# Varying a minibinder against acyl carrier protein phosphodiesterase

The target, acyl carrier protein phosphodiesterase from Flavobacteriaceae: MNYLAHIYLSKDDDLLKIGNFAADSIKGKSFLKYPERMRTGITLHRAIDTYTDSHPIVRESVSRLFPKYSHYSTVIVDILYDHYLAKNWNDFHPQPLSEYVNEFYTLLENQYSILPKRVQSFLPVMTEHNWLLSYATIDGIGKILYQMNIRTKRRSDMHLAVYDLQKFYSEFEKEFRTFFEDLETYVEDLLPTLLSHENLP

The starting minibinder, 73 residues long: MSILERLKYLADEDDSDDFEEFVEELLKIAEDYDEEFGEYVLDGGTEEEREIRGWLRKAFRIIVNLLYLANLQ

A model of the two together, with the target as the first chain:
């Protein structure tokens, strides 16, 4: 799953959201520098990705893209699945998506000093361009994938995946819905265990 | 260094100053992986091959997502 799903799956815990969101910006040695609840969020992020990669439905979506996009296919599927979460947001959360993502940007701003330096550096631009809302539309997904192709030195061809999204729109949506139900159940079962193993005084 | 050791090194390295080298090394590792394991990349293989595949997927998520966020500027 990509950034929006990781935030959503962290429930209403602010530091858990930040840790899950920022996990790719946090290297192994720096892990212990962060608050305990953020560390739990990083662990949750990695568990979500491991579960996603091993899931047979996700492998079906990935195998559809693999002939074109090779090793980028896993990340493309993550992005495409966040589209269906955002597009159907009212099925998952009572708060409008635009308000939900703006509250997250405010949370990051209020917690600026504990953020990894890489997150600090991109926060103003992420907020200005409202990247978390961009998942909700095919045009927004197309812009995300376009930028990722440029940044992978045009080696990934990820910008073309917006056409695969449209071609297989119903197939990807069915795969997302079945997978995400399993993923939500997995996280609901896992999270209490992770919280119970946090360091206590 | 083995493919697995190179991937673990990349995932653990504090290299914020030279992100371009990180990208170049990952793409080289992916080429070496494709040459060694070829058409069996998505599924199957030994336990070590599955572990390498897992780390490779992790590294590609890191690079794509960090490149995406870095380019918001």
């Amino acid at each position: 799953m990509n950034y929006l799903a990781h935030i959503y799956l962290s429930k209403d815990d602010d530091l858990l959201k930040i840790g899950n969101f920022a996990a790719d910006s946090i290297k192994g040695k720096s892990f212990l520098k962060y608050p305990e609840r953020m560390r739990t969020g990083i662990t949750l992020h990695r568990a979500i990705d491991t579960y996603t990669d091993s899931h047979p439905i996700v492998r079906e979506s990935v195998s559809r893209l693999f002939p074109k996009y090779s090793h980028y296919s896993t990340v493309i599927v993550d992005i495409l699945y966040d589209h269906y979460l955002a597009k159907n947001w009212n099925d998952f959360h009572p708060q409008p998506l635009s308000e939900y993502v703006n509250e997250f940007y405010t949370l990051l701003e209020n917690q600026y000093s504990i953020l990894p330096k890489r997150v600090q550096s991109f926060l103003p631009v992420m907020t200005e361009h409202n990247w978390l809302l961009s998942y909700a539309t095919i045009d927004g997904i197309g812009k995300i994938l376009y930028q990722m192709n440029i940044r992978t030195k045009r080696r990934s061809d990820m910008h073309l995946a917006v056409y695969d999204l449209q071609k297989f729109y119903s197939e990807f949506e069915k795969e997302f819905r079945t997978f995400f139900e399993d993923l939500e159940t997995y996280v609901e079962d896992l999270l209490p265990t992770l919280l119970s193993h946090e360091n206590l005084p | 260094m083995s493919i697995l050791e190179r991937l673990k090194y990349l995932a653990d390295e504090d290299d914020s100053d030279d992100f371009e080298e990180f990208v170049e090394e990952l793409l080289k590792i992916a080429e070496d992986y494709d040459e060694e394991f070829g058409e069996y990349v998505l599924d199957g293989g030994t336990e070590e091959e599955r572990e390498i595949r897992g780390w490779l997927r992790k590294a590609f998520r890191i690079i794509v997502n960090l490149l995406y966020l870095a380019n918001l500027q």

## The site

The binder's third helix lies along a largely helical surface. Its V64, Y68 and L69 meet a hydrophobic patch that includes target Y3, Y72, V75, W131 and M148, while its R61 faces target D49, D53 and D78. The binder's second helix and loops reach surrounding target residues such as K27, H71 and K153.

All structures and binding outcomes here are computed, with nothing measured in the lab. Each candidate is compared with the reference, the best design so far, which at first is the starting sequence.

## Q73Y

Q: What does Q73Y do to binding?

A: Predicted binding is essentially unaltered. At the binder's tail, Q73 hydrogen-bonds to the backbone of target S121 and rests against V125. Tyrosine instead lies against target H129 and Q147, apparently an even trade. The reference keeps Q73.

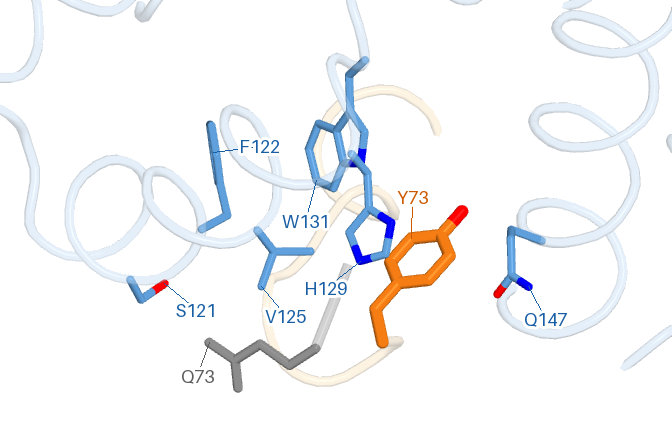
Q73Y near target S121, V125, H129 and Q147, with the old side chain gray, the new one orange and target residues blue. In every panel, a dashed line is a polar contact in that particular model; the text follows the consensus of the predictions, so the two can differ.

## R61K

Q: Does R61K outperform the reference?

A: No, they are predicted to perform alike. In helix 3, R61 forms salt bridges with target D49, D53 and D78. Lysine preserves the charge and those bridges, giving up contact with target V75. R61 stays.

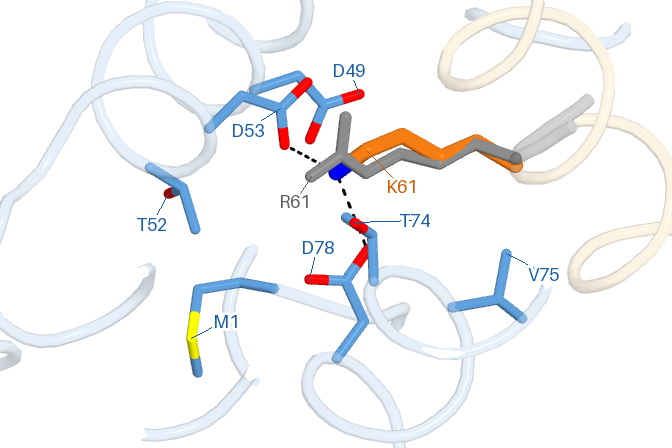
R61K among target D49, D53, V75 and D78.

## R61L

Q: How does R61L compare with the reference?

A: It probably matches the reference in modelled binding. Leucine cannot form salt bridges, but the binder shifts and L61 settles against target N2, V75 and D78. Since arginine, lysine and leucine fare alike, positive charge seems optional here, despite the acidic surroundings. The reference is unchanged.

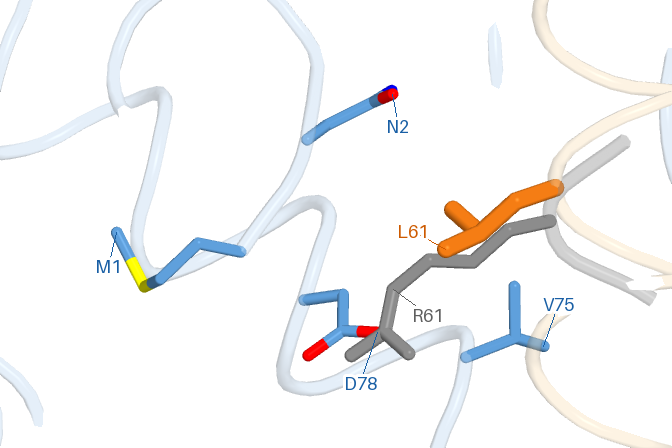
R61L near target N2, V75 and D78, with the old binder laid onto the new pose.

## L56G

Q: What is the binding consequence of L56G?

A: Predicted binding is enhanced. L56, in helix 3, only grazes target H71, and glycine makes no lasting contact. Elsewhere, binder E24 and E31 gain salt bridges to target R155, while binder D34 loses its hydrogen bond to target H71.

Removing bulk may let the helices settle differently, though the local contacts do not explain the gain. L56G is carried forward.

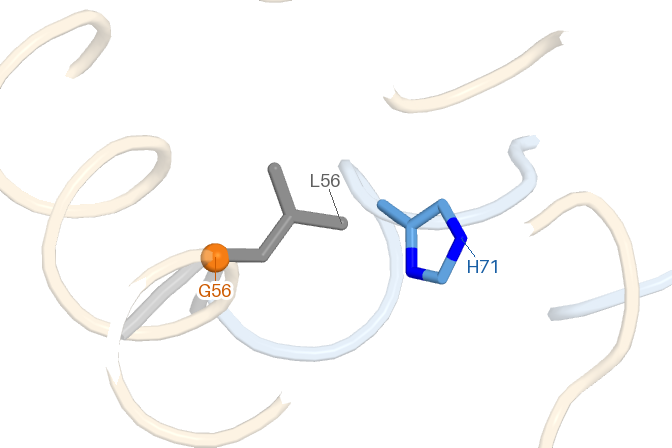
L56G beside target H71.

## D34L

Q: Does D34L bind better than the reference?

A: No, it is predicted to underperform by a wide margin. In the reference, D34 of helix 2 hydrogen-bonds to target S70 and touches H71. With leucine, the binder cannot be placed reliably. Losing a polar partner for that target loop is a plausible cause, and D34 stays.

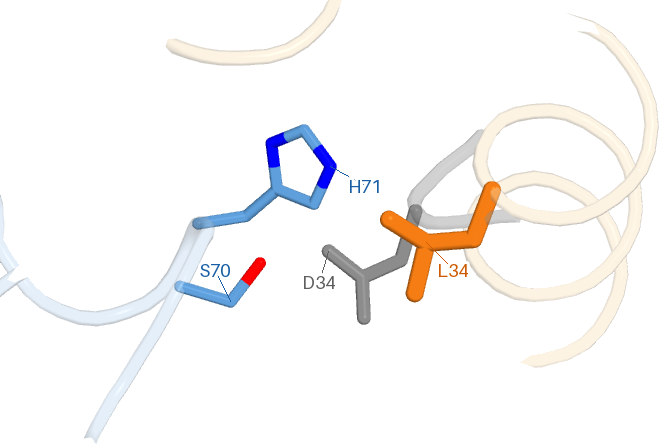
D34L beside target S70 and H71.

## Y33F

Q: How does Y33F affect the binder?

A: It probably underperforms the reference in computed binding. Both rings lean on target H71 from helix 2, and binder Y40 loses contact with target S63. The missing hydroxyl seems to matter, but the contacts do not show why. Y33 stays.

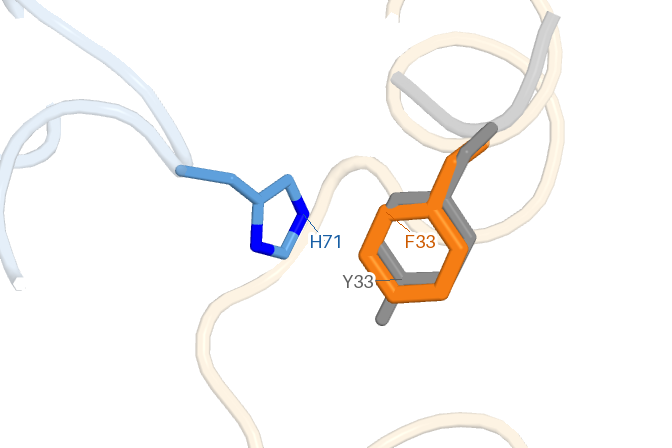
Y33F beside target H71.

## D15E, K58G and Q73E

Q: What do D15E, K58G and Q73E do together?

A: They reduce predicted binding. Binder loop residue D15 forms salt bridges with target K27 and R118, K58 in helix 3 sits near the like-charged target R46, and the binder's terminal Q73 now only skims the surface.

Removing a repulsion sounds helpful, but the candidate has no dependable pose, and no single change can be blamed. The set is dropped.

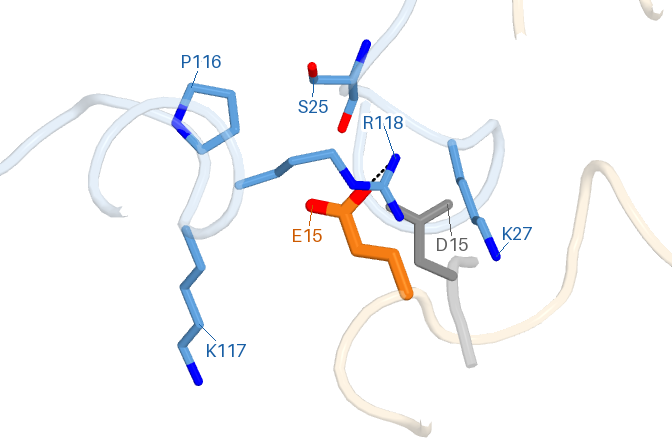
D15E near target K27 and R118.

## D15W, G38I and L69W

Q: Does the candidate with D15W, G38I and L69W outperform the reference?

A: No, its predicted binding is far worse. D15W removes the charge that pairs with target K27 and R118. G38I enlarges a loop residue near target F66 and H71, and L69W enlarges a helix 3 residue already fitted against target Y3, F122 and W131.

Lost charge or crowding could be responsible, but no trustworthy pose emerges to tell us. The reference stands.

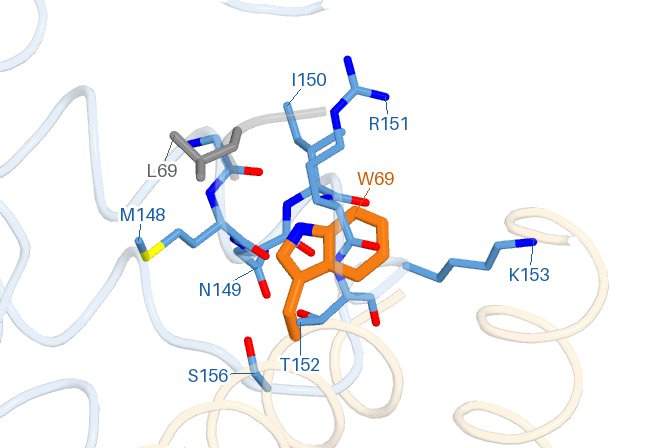
L69W with target Q147, M148, R151 and T152, the variant laid onto the earlier design's pose.

## V23Y

Q: How does V23Y fare against the reference?

A: It is predicted to outperform the reference by a wide margin. In helix 2, valine hardly reaches target R151 and K153. Tyrosine packs against target Y72 and T152, hydrogen-bonding to Y72 and to the T152 backbone. Binder D17 also gains a salt bridge with target R118.

A long ring with a polar tip appears to span a gap that valine cannot. V23Y joins L56G in the reference.

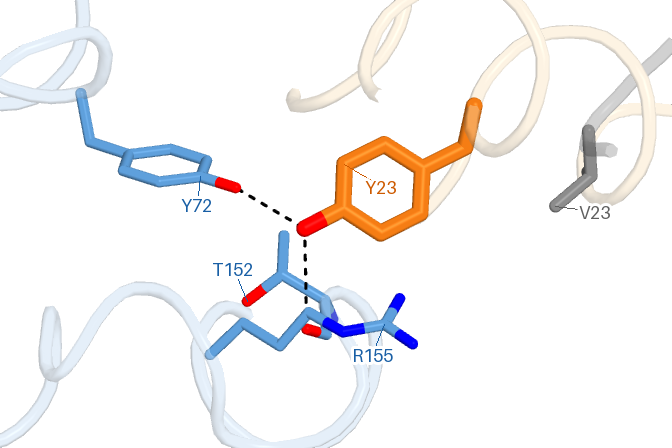
V23Y near target Y72, T152 and R155, with the old binder laid onto the new pose.

## D14E, S16G and Y68D

Q: What happens to binding with D14E, S16G and Y68D?

A: Predicted binding falls sharply. In helix 3, Y68 hydrogen-bonds to target W131 and nestles against it, I144, Q147 and M148. Aspartate merely brushes target Y3, and the pose shifts. In the binder's loop, position 14 loses its backbone hydrogen bond to target K27, and position 16 its faint contact with target R118.

Putting a charge in a largely hydrophobic pocket is the likeliest problem, though Y68D is not tested alone. None of these changes is kept.

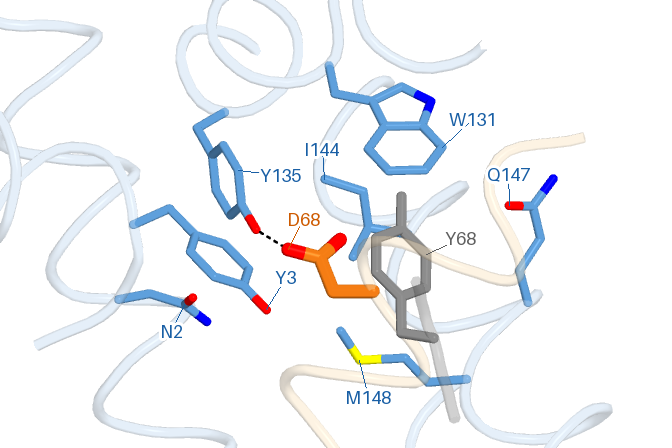
Y68D among target Y3, W131, I144, Q147 and M148.

## Y23F

Q: Does Y23F outperform the reference?

A: No, it is predicted to underperform badly. Phenylalanine lacks only the hydroxyl, yet it loses both the hydrogen bonds and the packing with target Y72 and T152. Binder D17 and E20 also lose salt bridges. This suggests that the hydroxyl holds the ring in place, and Y23 stays.

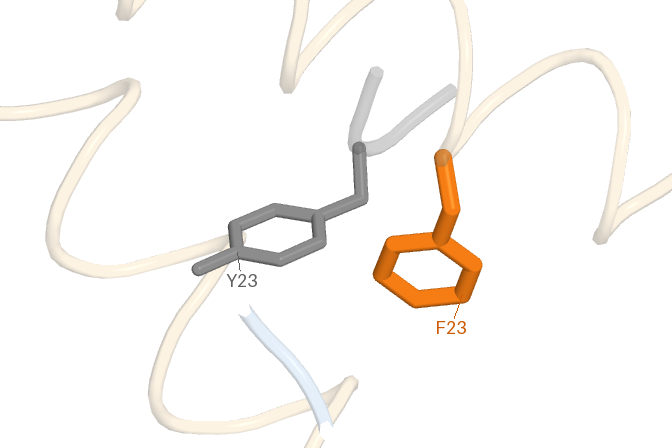
Y23F with the old binder laid onto the new pose and no target residue close enough to draw.

## F19G, Y40M and V64L

Q: How do F19G, Y40M and V64L affect the binder?

A: The candidate is expected to bind far less well than the reference. F19G, in helix 2, gives up contact with target R118, and Y40M, in a loop, lets go of target F66 and H71. In helix 3, L64 still meets target Y72 and V75 but loses valine's contacts with M148, T152 and M158.

Packing thins at every changed position, so the cost may be shared. The reference stands.

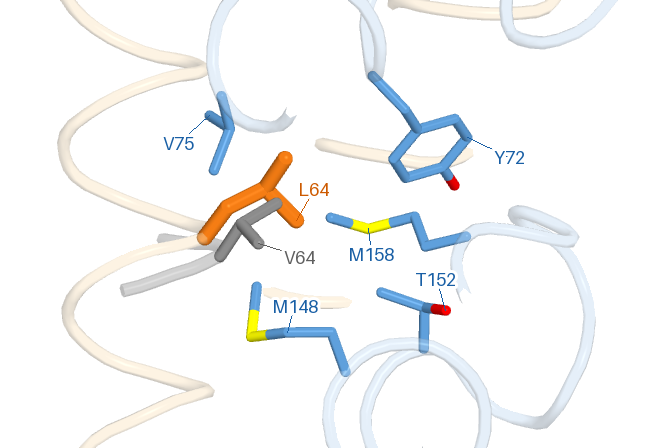
V64L among target Y72, V75, M148, T152 and M158.

## F19D, Y23W and R57Q

Q: Do F19D, Y23W and R57Q together beat the reference?

A: No, modelled binding is much weaker. F19D removes the ring resting on target R118, Y23W removes the hydroxyl facing target Y72 and T152, and R57Q removes a helix 3 charge paired with target D53. The resulting pose is too uncertain to separate their effects, and the set is dropped.

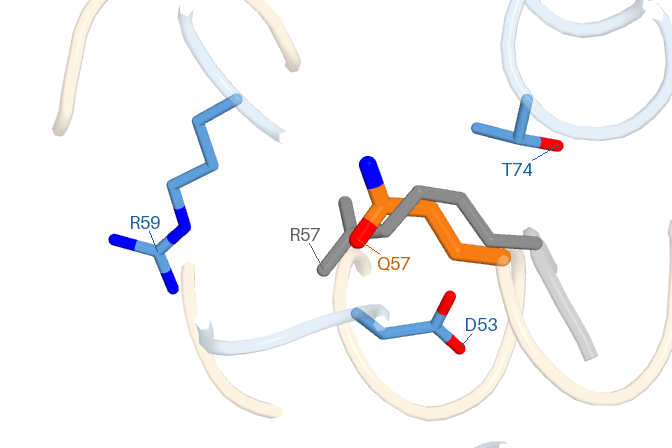
R57Q near target D53, R59 and T74.

## F60V

Q: What does F60V mean for binding?

A: Predicted binding is reduced. From helix 3, both side chains touch target H71 and Y72, but valine presumably covers less of those rings. Binder Y68 also loses its hydrogen bond to target W131. F60 stays.

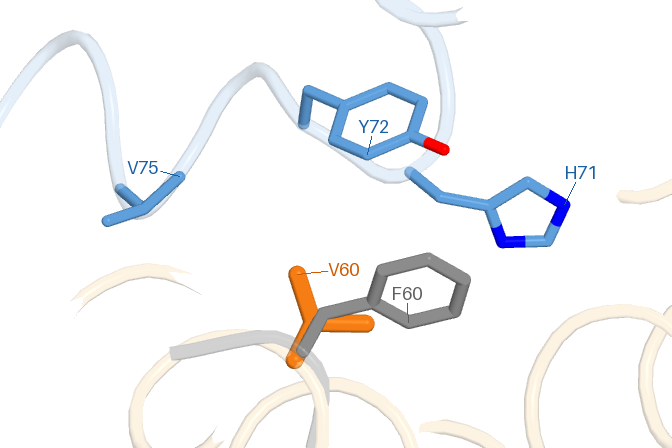
F60V beside target H71, Y72 and V75.

## D43S

Q: Does D43S outperform the reference?

A: No, it is predicted to fall far short. Binder loop residue D43 forms a salt bridge with target R59, whereas neutral serine finds no steady partner. Binder V64 also loses contact with target M148. The charge pair probably secures this edge of the interface, and D43 stays.

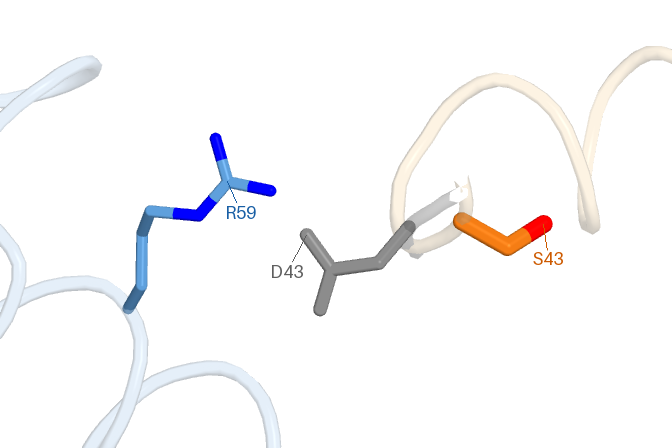
D43S beside target R59.

## D15E, F22Q and G54A

Q: How does the candidate with D15E, F22Q and G54A compare?

A: It probably outperforms the reference in predicted binding. In the reference, binder D15 and F22 only graze target K27. The longer E15 lies against target K27 and G28, and Q22 hydrogen-bonds to K27 from helix 2. In helix 3, A54 scarcely touches target D53, like the glycine before it.

A closer fit around K27 may help, as may alanine's preference for helices, but no change is isolated. D15E also belonged to an earlier set that lost ground. All three changes are carried forward.

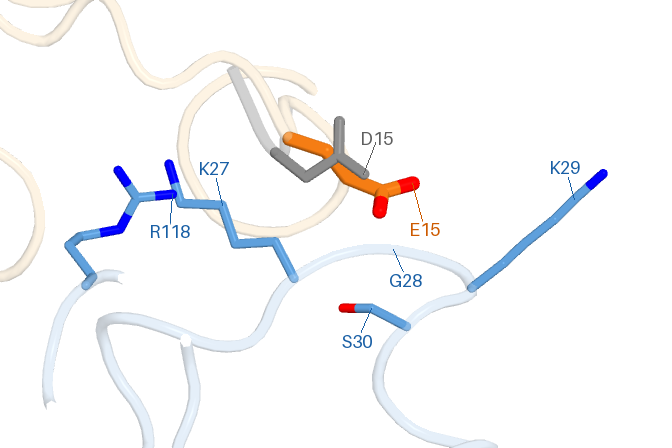
D15E near target K27, G28 and R118.

## The final design

The best design combines D15E, F22Q, V23Y, G54A and L56G. It is predicted to bind far better than the start, with a confidently modelled interface.

Its sequence: MSILERLKYLADEDESDDFEEQYEELLKIAEDYDEEFGEYVLDGGTEEEREIRAWGRKAFRIIVNLLYLANLQ

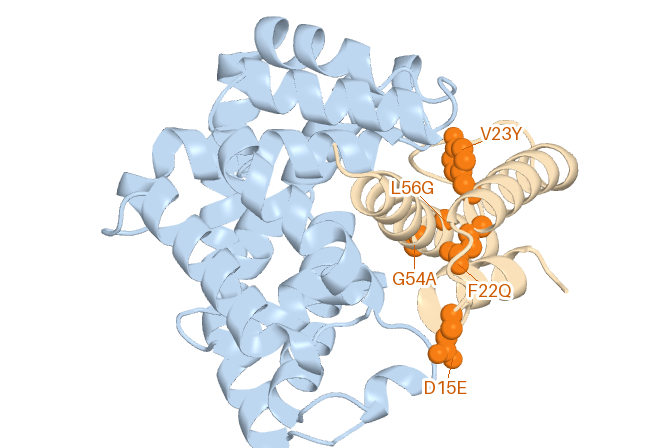
The final complex, with the target pale blue, the binder pale orange and side chains that differ from the start as orange spheres.

## What this target wants

The predictions favor a hydrophobic face on binder helix 3, with F60 against target H71 and Y72, V64 against target Y72 and V75, and Y68 and L69 around target W131. Phenylalanine beats valine at 60. Enlarging 64 or 69, or putting an acid at 68, looks risky, although that evidence comes from combined changes.

Around this core, they favor well-placed polar groups. The clearest are tyrosine at binder position 23, reaching target Y72 and T152, and aspartate at 43, pairing with target R59. Binder Y33 and D34 also beat their replacements, though neither is a steady contact in the final complex. Avoid stripping the hydroxyls or charges from these positions.

Glycine is favored over leucine at binder position 56, and E15, Q22 and A54 are favored as a group. There is more freedom at 61, where lysine or leucine can replace arginine, and at 73, where tyrosine can replace glutamine, with little change in predicted binding.